Researcher: The target is ribosome maturation factor RimM from Chromohalobacter salexigens: MSHETGGADTAQDDEHVVLGRLTSPYGVKGWLKVYSYTSPIEGIFEHAEWVLSKRGERRACKLSQGRPHGKGLVASLEGISSRELAEQWAGADILLPKQALPALAPGDYYWYQLEGLRVETLDGECLGQVNYLFETGANDVLVIRPSEASLDERERLLPFLPDDVIRQVDLDAGRMIVDWDPEF

The starting minibinder is: RIGFRLGPGLPLEELGPSDAQRAELESLISEIKEVRARAESPADARRLRRLYARLVALVAEILREYEASR

Predicted complex (target, then binder):
């Protein structure tokens, strides 16, 4: 039911977020292809100290170099200097401690903070829970999956527009209140 | 100003929208940006709501078609 997060699993805890994945070896010197979850995708390189997670194993590692390659990214990590070592860690999630994320201005949120929130209309009708978000070039869009408490079984898409469509975000209560017509 | 995106993003272009859908997306995105930059009246706010509703509906169509083709 949850959206695909590039292999994020139950090993992710409340203290870390998944920032991306190492997908496959690149070359013979230990470089790896990276699938980034940041926007823009190069933002993953703003964080030099990663935690790799694969099959319940974790390894702190430091980014040595990172650069674009084609439509994706490649990275070199300290201590991963051969294709054999790269193959060992291919498929790993790239985790970052939540404390390493910069603080956001009031009213701005990281997407992980919004995922899972119960979404209610101004009239108290439950639309479901935030499943995931994506961008359109104009604004972010919330994808709301139905839940046991929801009005019906419809998936709904809503524009993430603070102080317009989004009337309240209460992270402690796990709730978002929206001004949106459920029939849309 | 939107927050950092820390989940799998899928660009709309990779969902395979038709030429007509691409043209409408471009037009909607352009108009939303123009109206938002000058939005000073309740009429502008209402127009933005209609544009956002149409954008969301179009994205939902593209997603449904993408899922049906997998």

Where do they meet?

Modeller: The binder's first helix rests against the target loop around A138, its second covers target F134, L157 and P159, and its N-terminal loop reaches target Y110 and W111. All structures and outcomes here are computed predictions, plausible but unverified.

Researcher: Does mutating the binder with I2R+R5L+P8S compromise recognition of the target?

Modeller: No, predicted recognition is unaffected. Position 5 trades its salt bridge with target E135 for packing against target Y37, which may compensate. The start remains the working design.

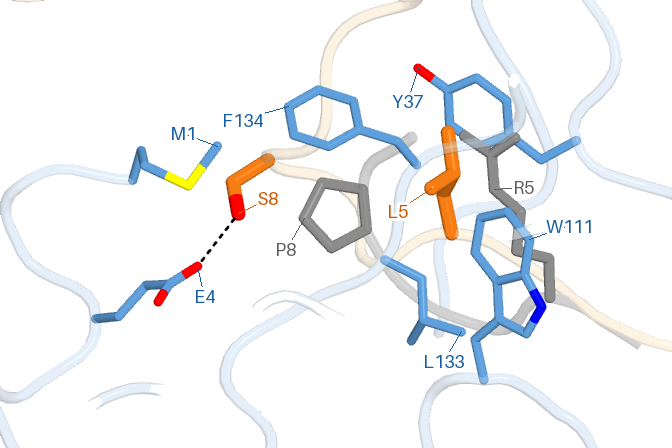
R5L+P8S near target Y37 and W111, with old side chains gray, new ones orange and target residues blue. The close-ups each come from a single predicted structure, whose polar contacts are dashed; the description keeps to bonds found in a majority of the models.

Researcher: I2R+P8E would impair recognition. True?

Modeller: Not true; predicted recognition stays steady, so neither mutation is kept. Both new side chains only graze the target, while binder R5 exchanges packing against target E135 for backbone hydrogen bonds elsewhere.

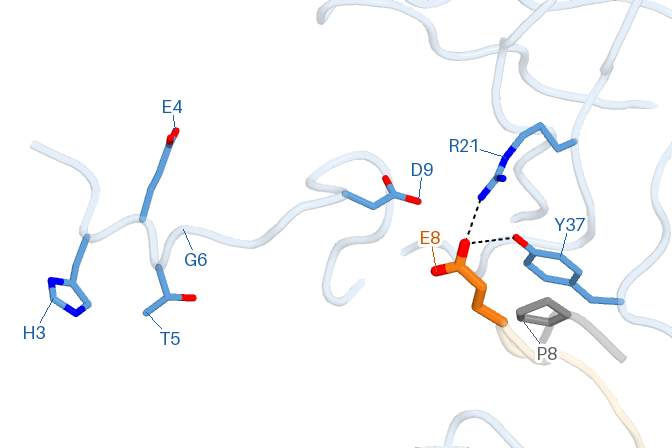
P8E with target R21 and Y37.

Researcher: Is it correct that G3S+L10S+E67R outperforms the working design?

Modeller: Correct; it is predicted to bind better and becomes the working design. Binder E67 has no lasting partner, whereas R67 hydrogen-bonds to target Y132 and forms a salt bridge with target E155. Neither serine makes steady contact, so charge matching is the likeliest explanation, though no mutation is isolated.

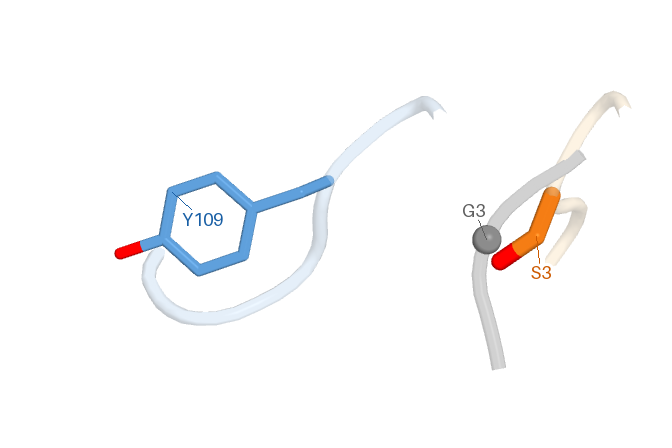
G3S with target Y109.

Researcher: Would R1K+F4L be expected to raise or lower binding?

Modeller: Neither; expected binding is unchanged, and both are dropped. Position 1 stays free, and L4 merely brushes target Y110 and W111, replacing a phenylalanine that now has no stable contact.

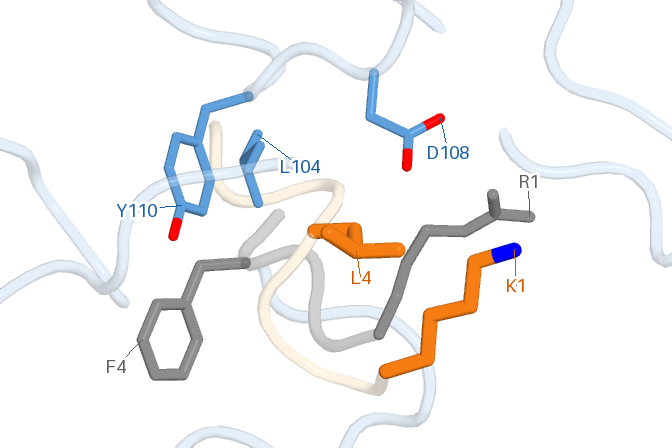
R1K+F4L with target L104, D108 and Y110.

Researcher: Does R1A+E14H+V59I compromise recognition?

Modeller: No, modelled recognition holds. The binder shifts, A1 gains packing against target P162, and position 14 loses a faint contact with target Y35. I59 covers target F134 and L157 just as valine does. The working design stands.

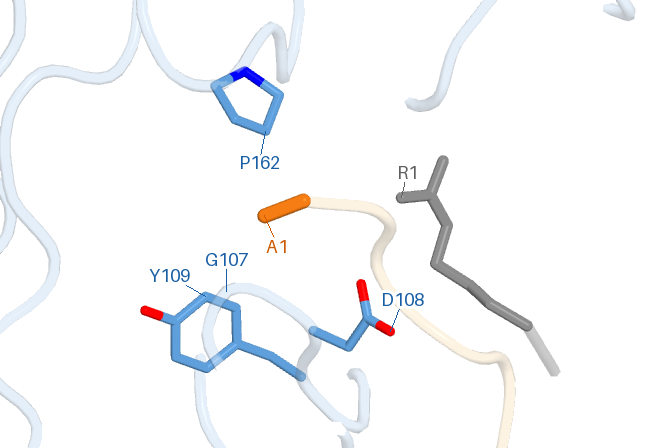
R1A with target D108 and P162.

Researcher: F4L+L6F+R67P would impair recognition. True?

Modeller: True, predicted recognition suffers, so the design is set aside. In a shifted pose, L4 meets target W111, and F6 meets target Y132 and F134. But P67 forfeits arginine's hydrogen bond and salt bridge, and proline can disrupt a helix, which may outweigh the new packing.

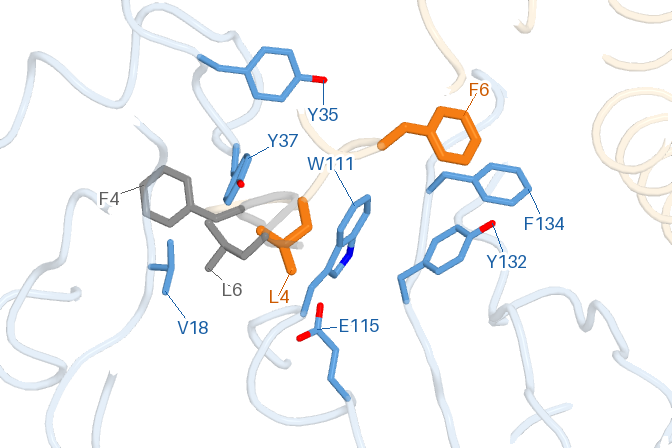
F4L+L6F with target W111, Y132 and F134.

Researcher: Is it correct that R5L+L6I+V59W outperforms the working design?

Modeller: Incorrect; predicted performance is on par, and nothing is kept. L5 gives up packing against target W111, I6 remains peripheral, and W59 swaps target L157 for T136. As the binder shifts, V56 gains target W180 while L63 leaves target F134.

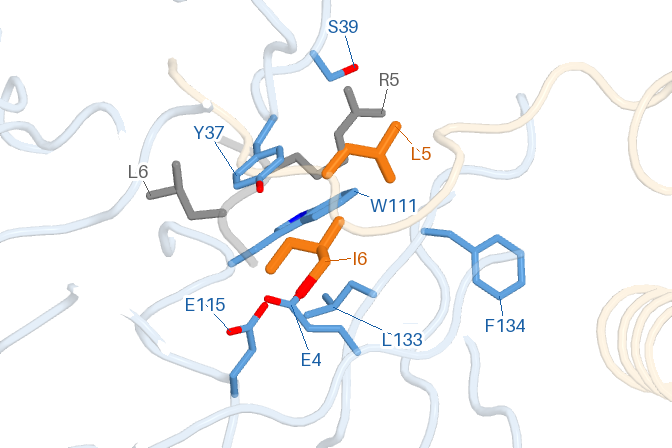
R5L+L6I with target Y37, S39 and L133.

Researcher: Would I2R+L6N be expected to raise or lower binding?

Modeller: Raise it, the predictions say, and this becomes the working design. Previously unengaged, position 2 forms salt bridges with target D108 and D163, plus a backbone hydrogen bond with target Y109. N6 replaces leucine's glancing contacts with hydrogen bonds to the backbone of target W111 and Y112. Either mutation could help anchor the loop in the shifted pose.

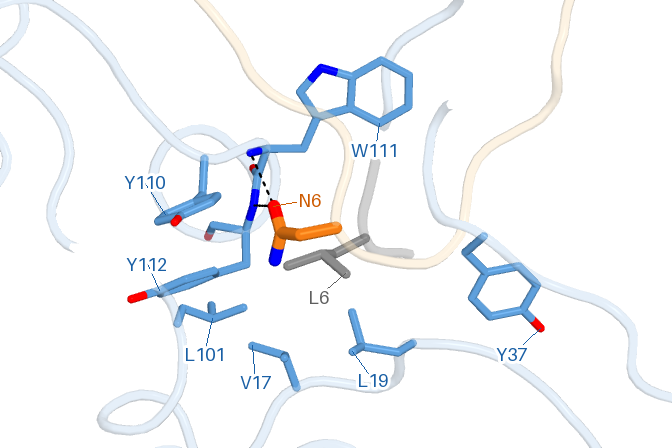
L6N with target Y110, W111 and Y112.

Researcher: Does L12M+R36F compromise recognition?

Modeller: Yes, predicted recognition falls sharply, and both are discarded. M12 keeps target F134 but loses target T136. The phenylalanine side chain cannot donate R36's hydrogen bond to the backbone of target A138, plausibly loosening the first helix, though either mutation may contribute.

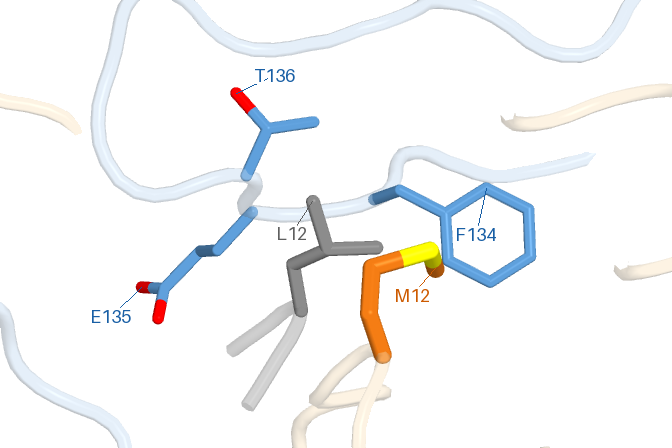
L12M with target F134, E135 and T136.

Researcher: G7F+P8V would impair recognition. True?

Modeller: True, modelled recognition is impaired, so neither stays. F7 finds target Y132 and L133, but V8 loses proline's packing against target V18 and Y37. The pose moves, breaking hydrogen bonds from binder R2 to target Y109 and binder S3 to target D140. Glycine and proline may help shape this loop.

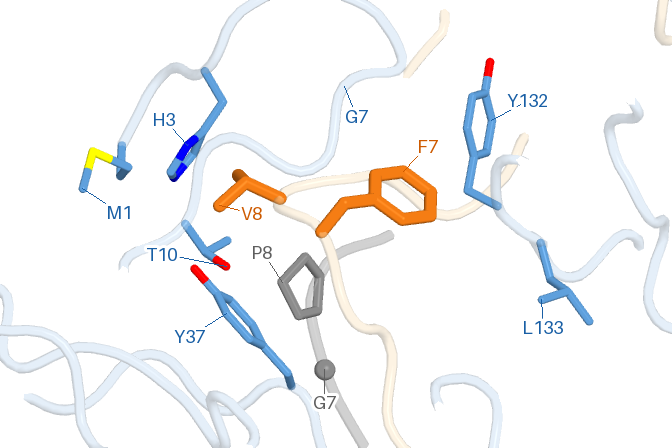
G7F+P8V with target Y37, Y132 and L133.

Researcher: Is it correct that G7L+I32T outperforms the working design?

Modeller: Incorrect; it is predicted to underperform and is dropped. L7 only skims target Y132, and the smaller, polar T32 loses isoleucine's contact with target A138. The same loop hydrogen bonds disappear, suggesting that bulk at position 7 disturbs the loop.

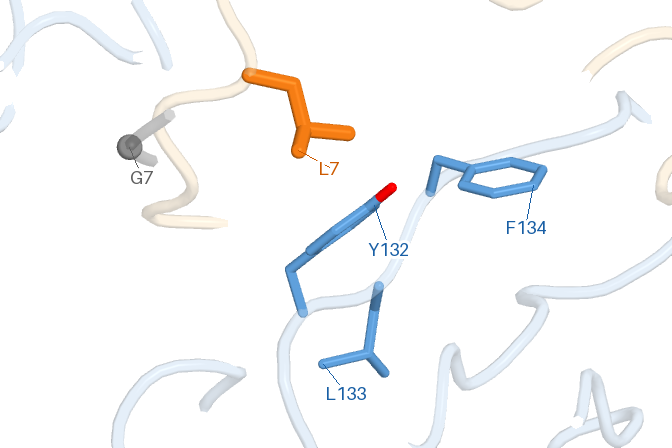
G7L with target Y132, L133 and F134.

Researcher: Would R2E+R5L+L15A be expected to raise or lower binding?

Modeller: Lower it, by prediction, so the working design stands. E2 loses arginine's contacts, perhaps repelled by target D108 and D163. Position 5 leaves target Y37 and W111 for V17, and the shortened A15 no longer reaches target F134.

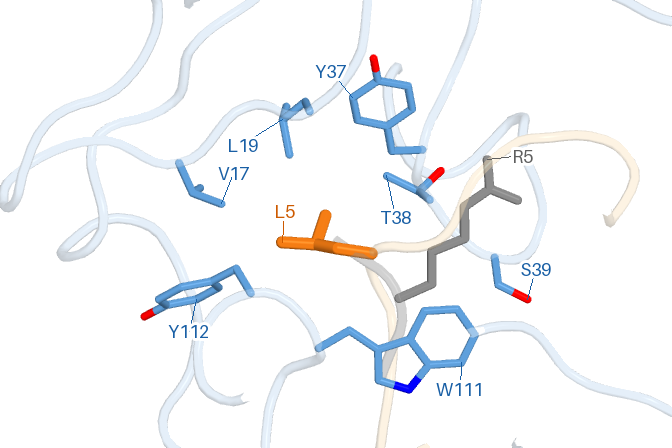
R5L with target V17, Y37 and W111.

Researcher: Does P8E+A53E+V59A compromise recognition?

Modeller: No, predicted recognition improves, making this the working design. Position 8 moves from target V18 and Y37 to Y132. The longer E53 reaches target W180 as well as F184, while A59 retains target F134 but loses L157. The pose shifts and several loop contacts vanish, so the contacts don't clearly explain the gain.

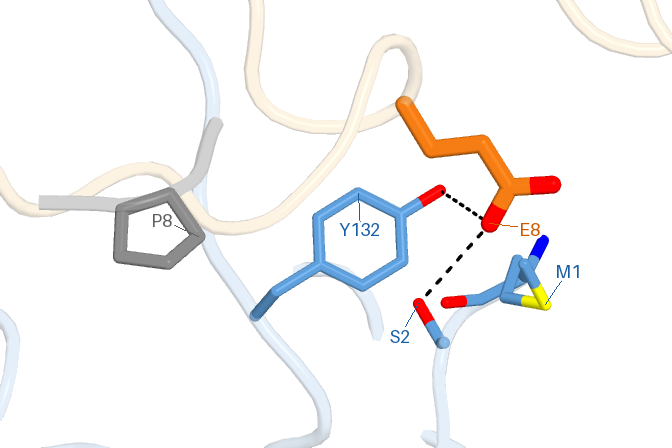
P8E with target M1, S2 and Y132.

Researcher: S3G+F4P+E8K would impair recognition. True?

Modeller: Not true; computed recognition stays steady, and none is kept. Positions 3 and 4 remain marginal. K8 lies against target Y132 as glutamate does, suggesting that charge matters little there.

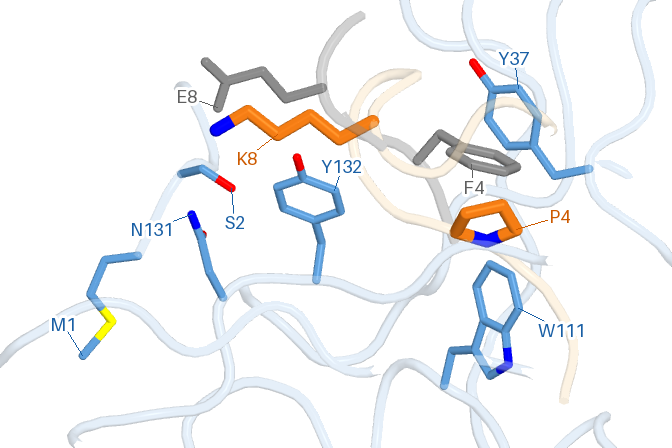
F4P+E8K with target Y37, W111 and Y132.

Researcher: Is it correct that F4Y+R5K+A59I outperforms the working design?

Modeller: Incorrect; its predicted binding is weaker, and it is set aside. Y4 turns light contacts into packing against target L19, T38, L101 and Y110, K5 gains target W111, and I59 regains target L157. However, binder I29 and L55 lose target G137 and T136, respectively, which may cost more.

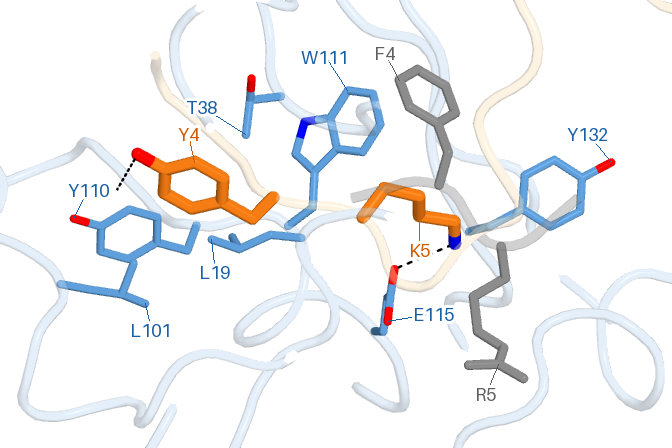
F4Y+R5K with target L19, Y110 and W111.

Researcher: Would R1G+S3I+R5N be expected to raise or lower binding?

Modeller: Neither; expected binding is unchanged, as is the working design. G1 loses a salt bridge with target D108, I3 firms up a faint contact with target W111, and N5 hardly reaches target Y37.

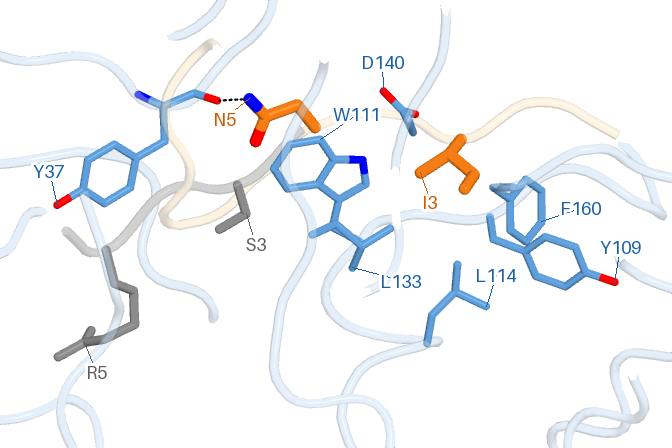
S3I+R5N with target Y37 and W111.

Researcher: Does S3L+E8L compromise recognition?

Modeller: No, predicted recognition is unaffected, and neither is kept. Position 3 goes from grazing target W111 to resting against target L101 and Y110, while position 8 trades target Y132 for Y35. The added hydrophobic contact brings no evident benefit.

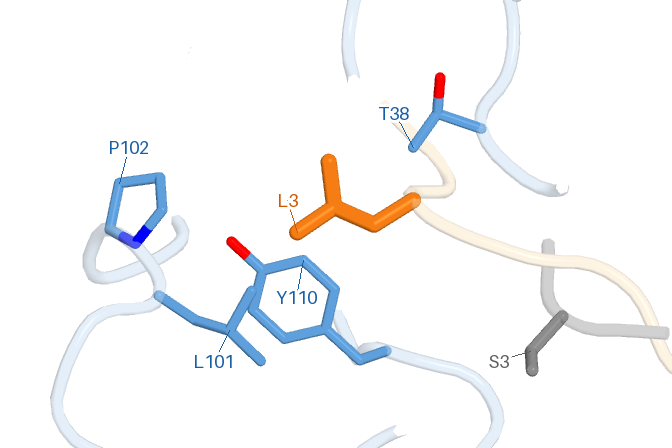
S3L with target L101 and Y110.

Researcher: Which design is best overall?

Modeller: The one carrying I2R+G3S+L6N+P8E+L10S+A53E+V59A+E67R, which has a confidently modelled interface and is predicted to bind far better than the start: RRSFRNGEGSPLEELGPSDAQRAELESLISEIKEVRARAESPADARRLRRLYERLVALAAEILREYRASR

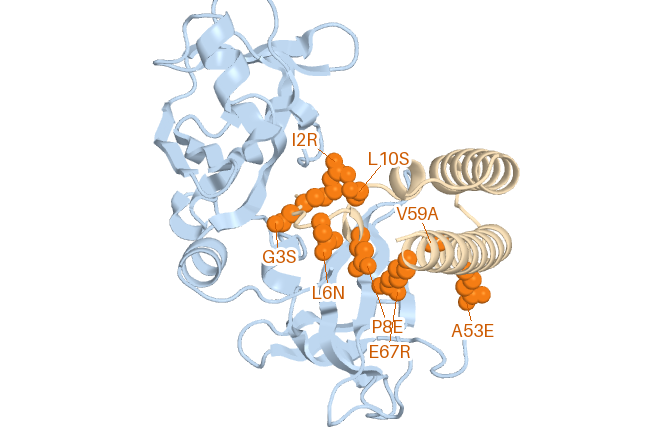
The final complex, with the target pale blue, the binder pale orange and side chains that differ from the start as orange spheres.

Researcher: What does this target want from a binder?

Modeller: The predictions favor nonpolar packing bordered by polar anchors. Binder L12, L55 and A59 cover target F134 and T136, binder I29 and I32 meet target A138, and binder Y52 and V56 cover target L157, P159 and L161. Binder E53 lays its longer side chain against target W180 and F184.

Around these, long, positively charged hydrogen-bond donors fit. Binder K33 and R36 hold the target backbone at G137 and A138, while binder R49 and R67 pair with target D164 and E155. Arginine also seems to suit position 2, though its acidic partner varies with the pose.

The predictions disfavor designs with bulk at position 7, glutamate at 2, threonine at 32, proline at 67 and especially L12M+R36F, although these mutations all come in combinations, so individual blame is uncertain. Extra packing from the N-terminal loop appears less valuable than preserving the helices' hold on the target.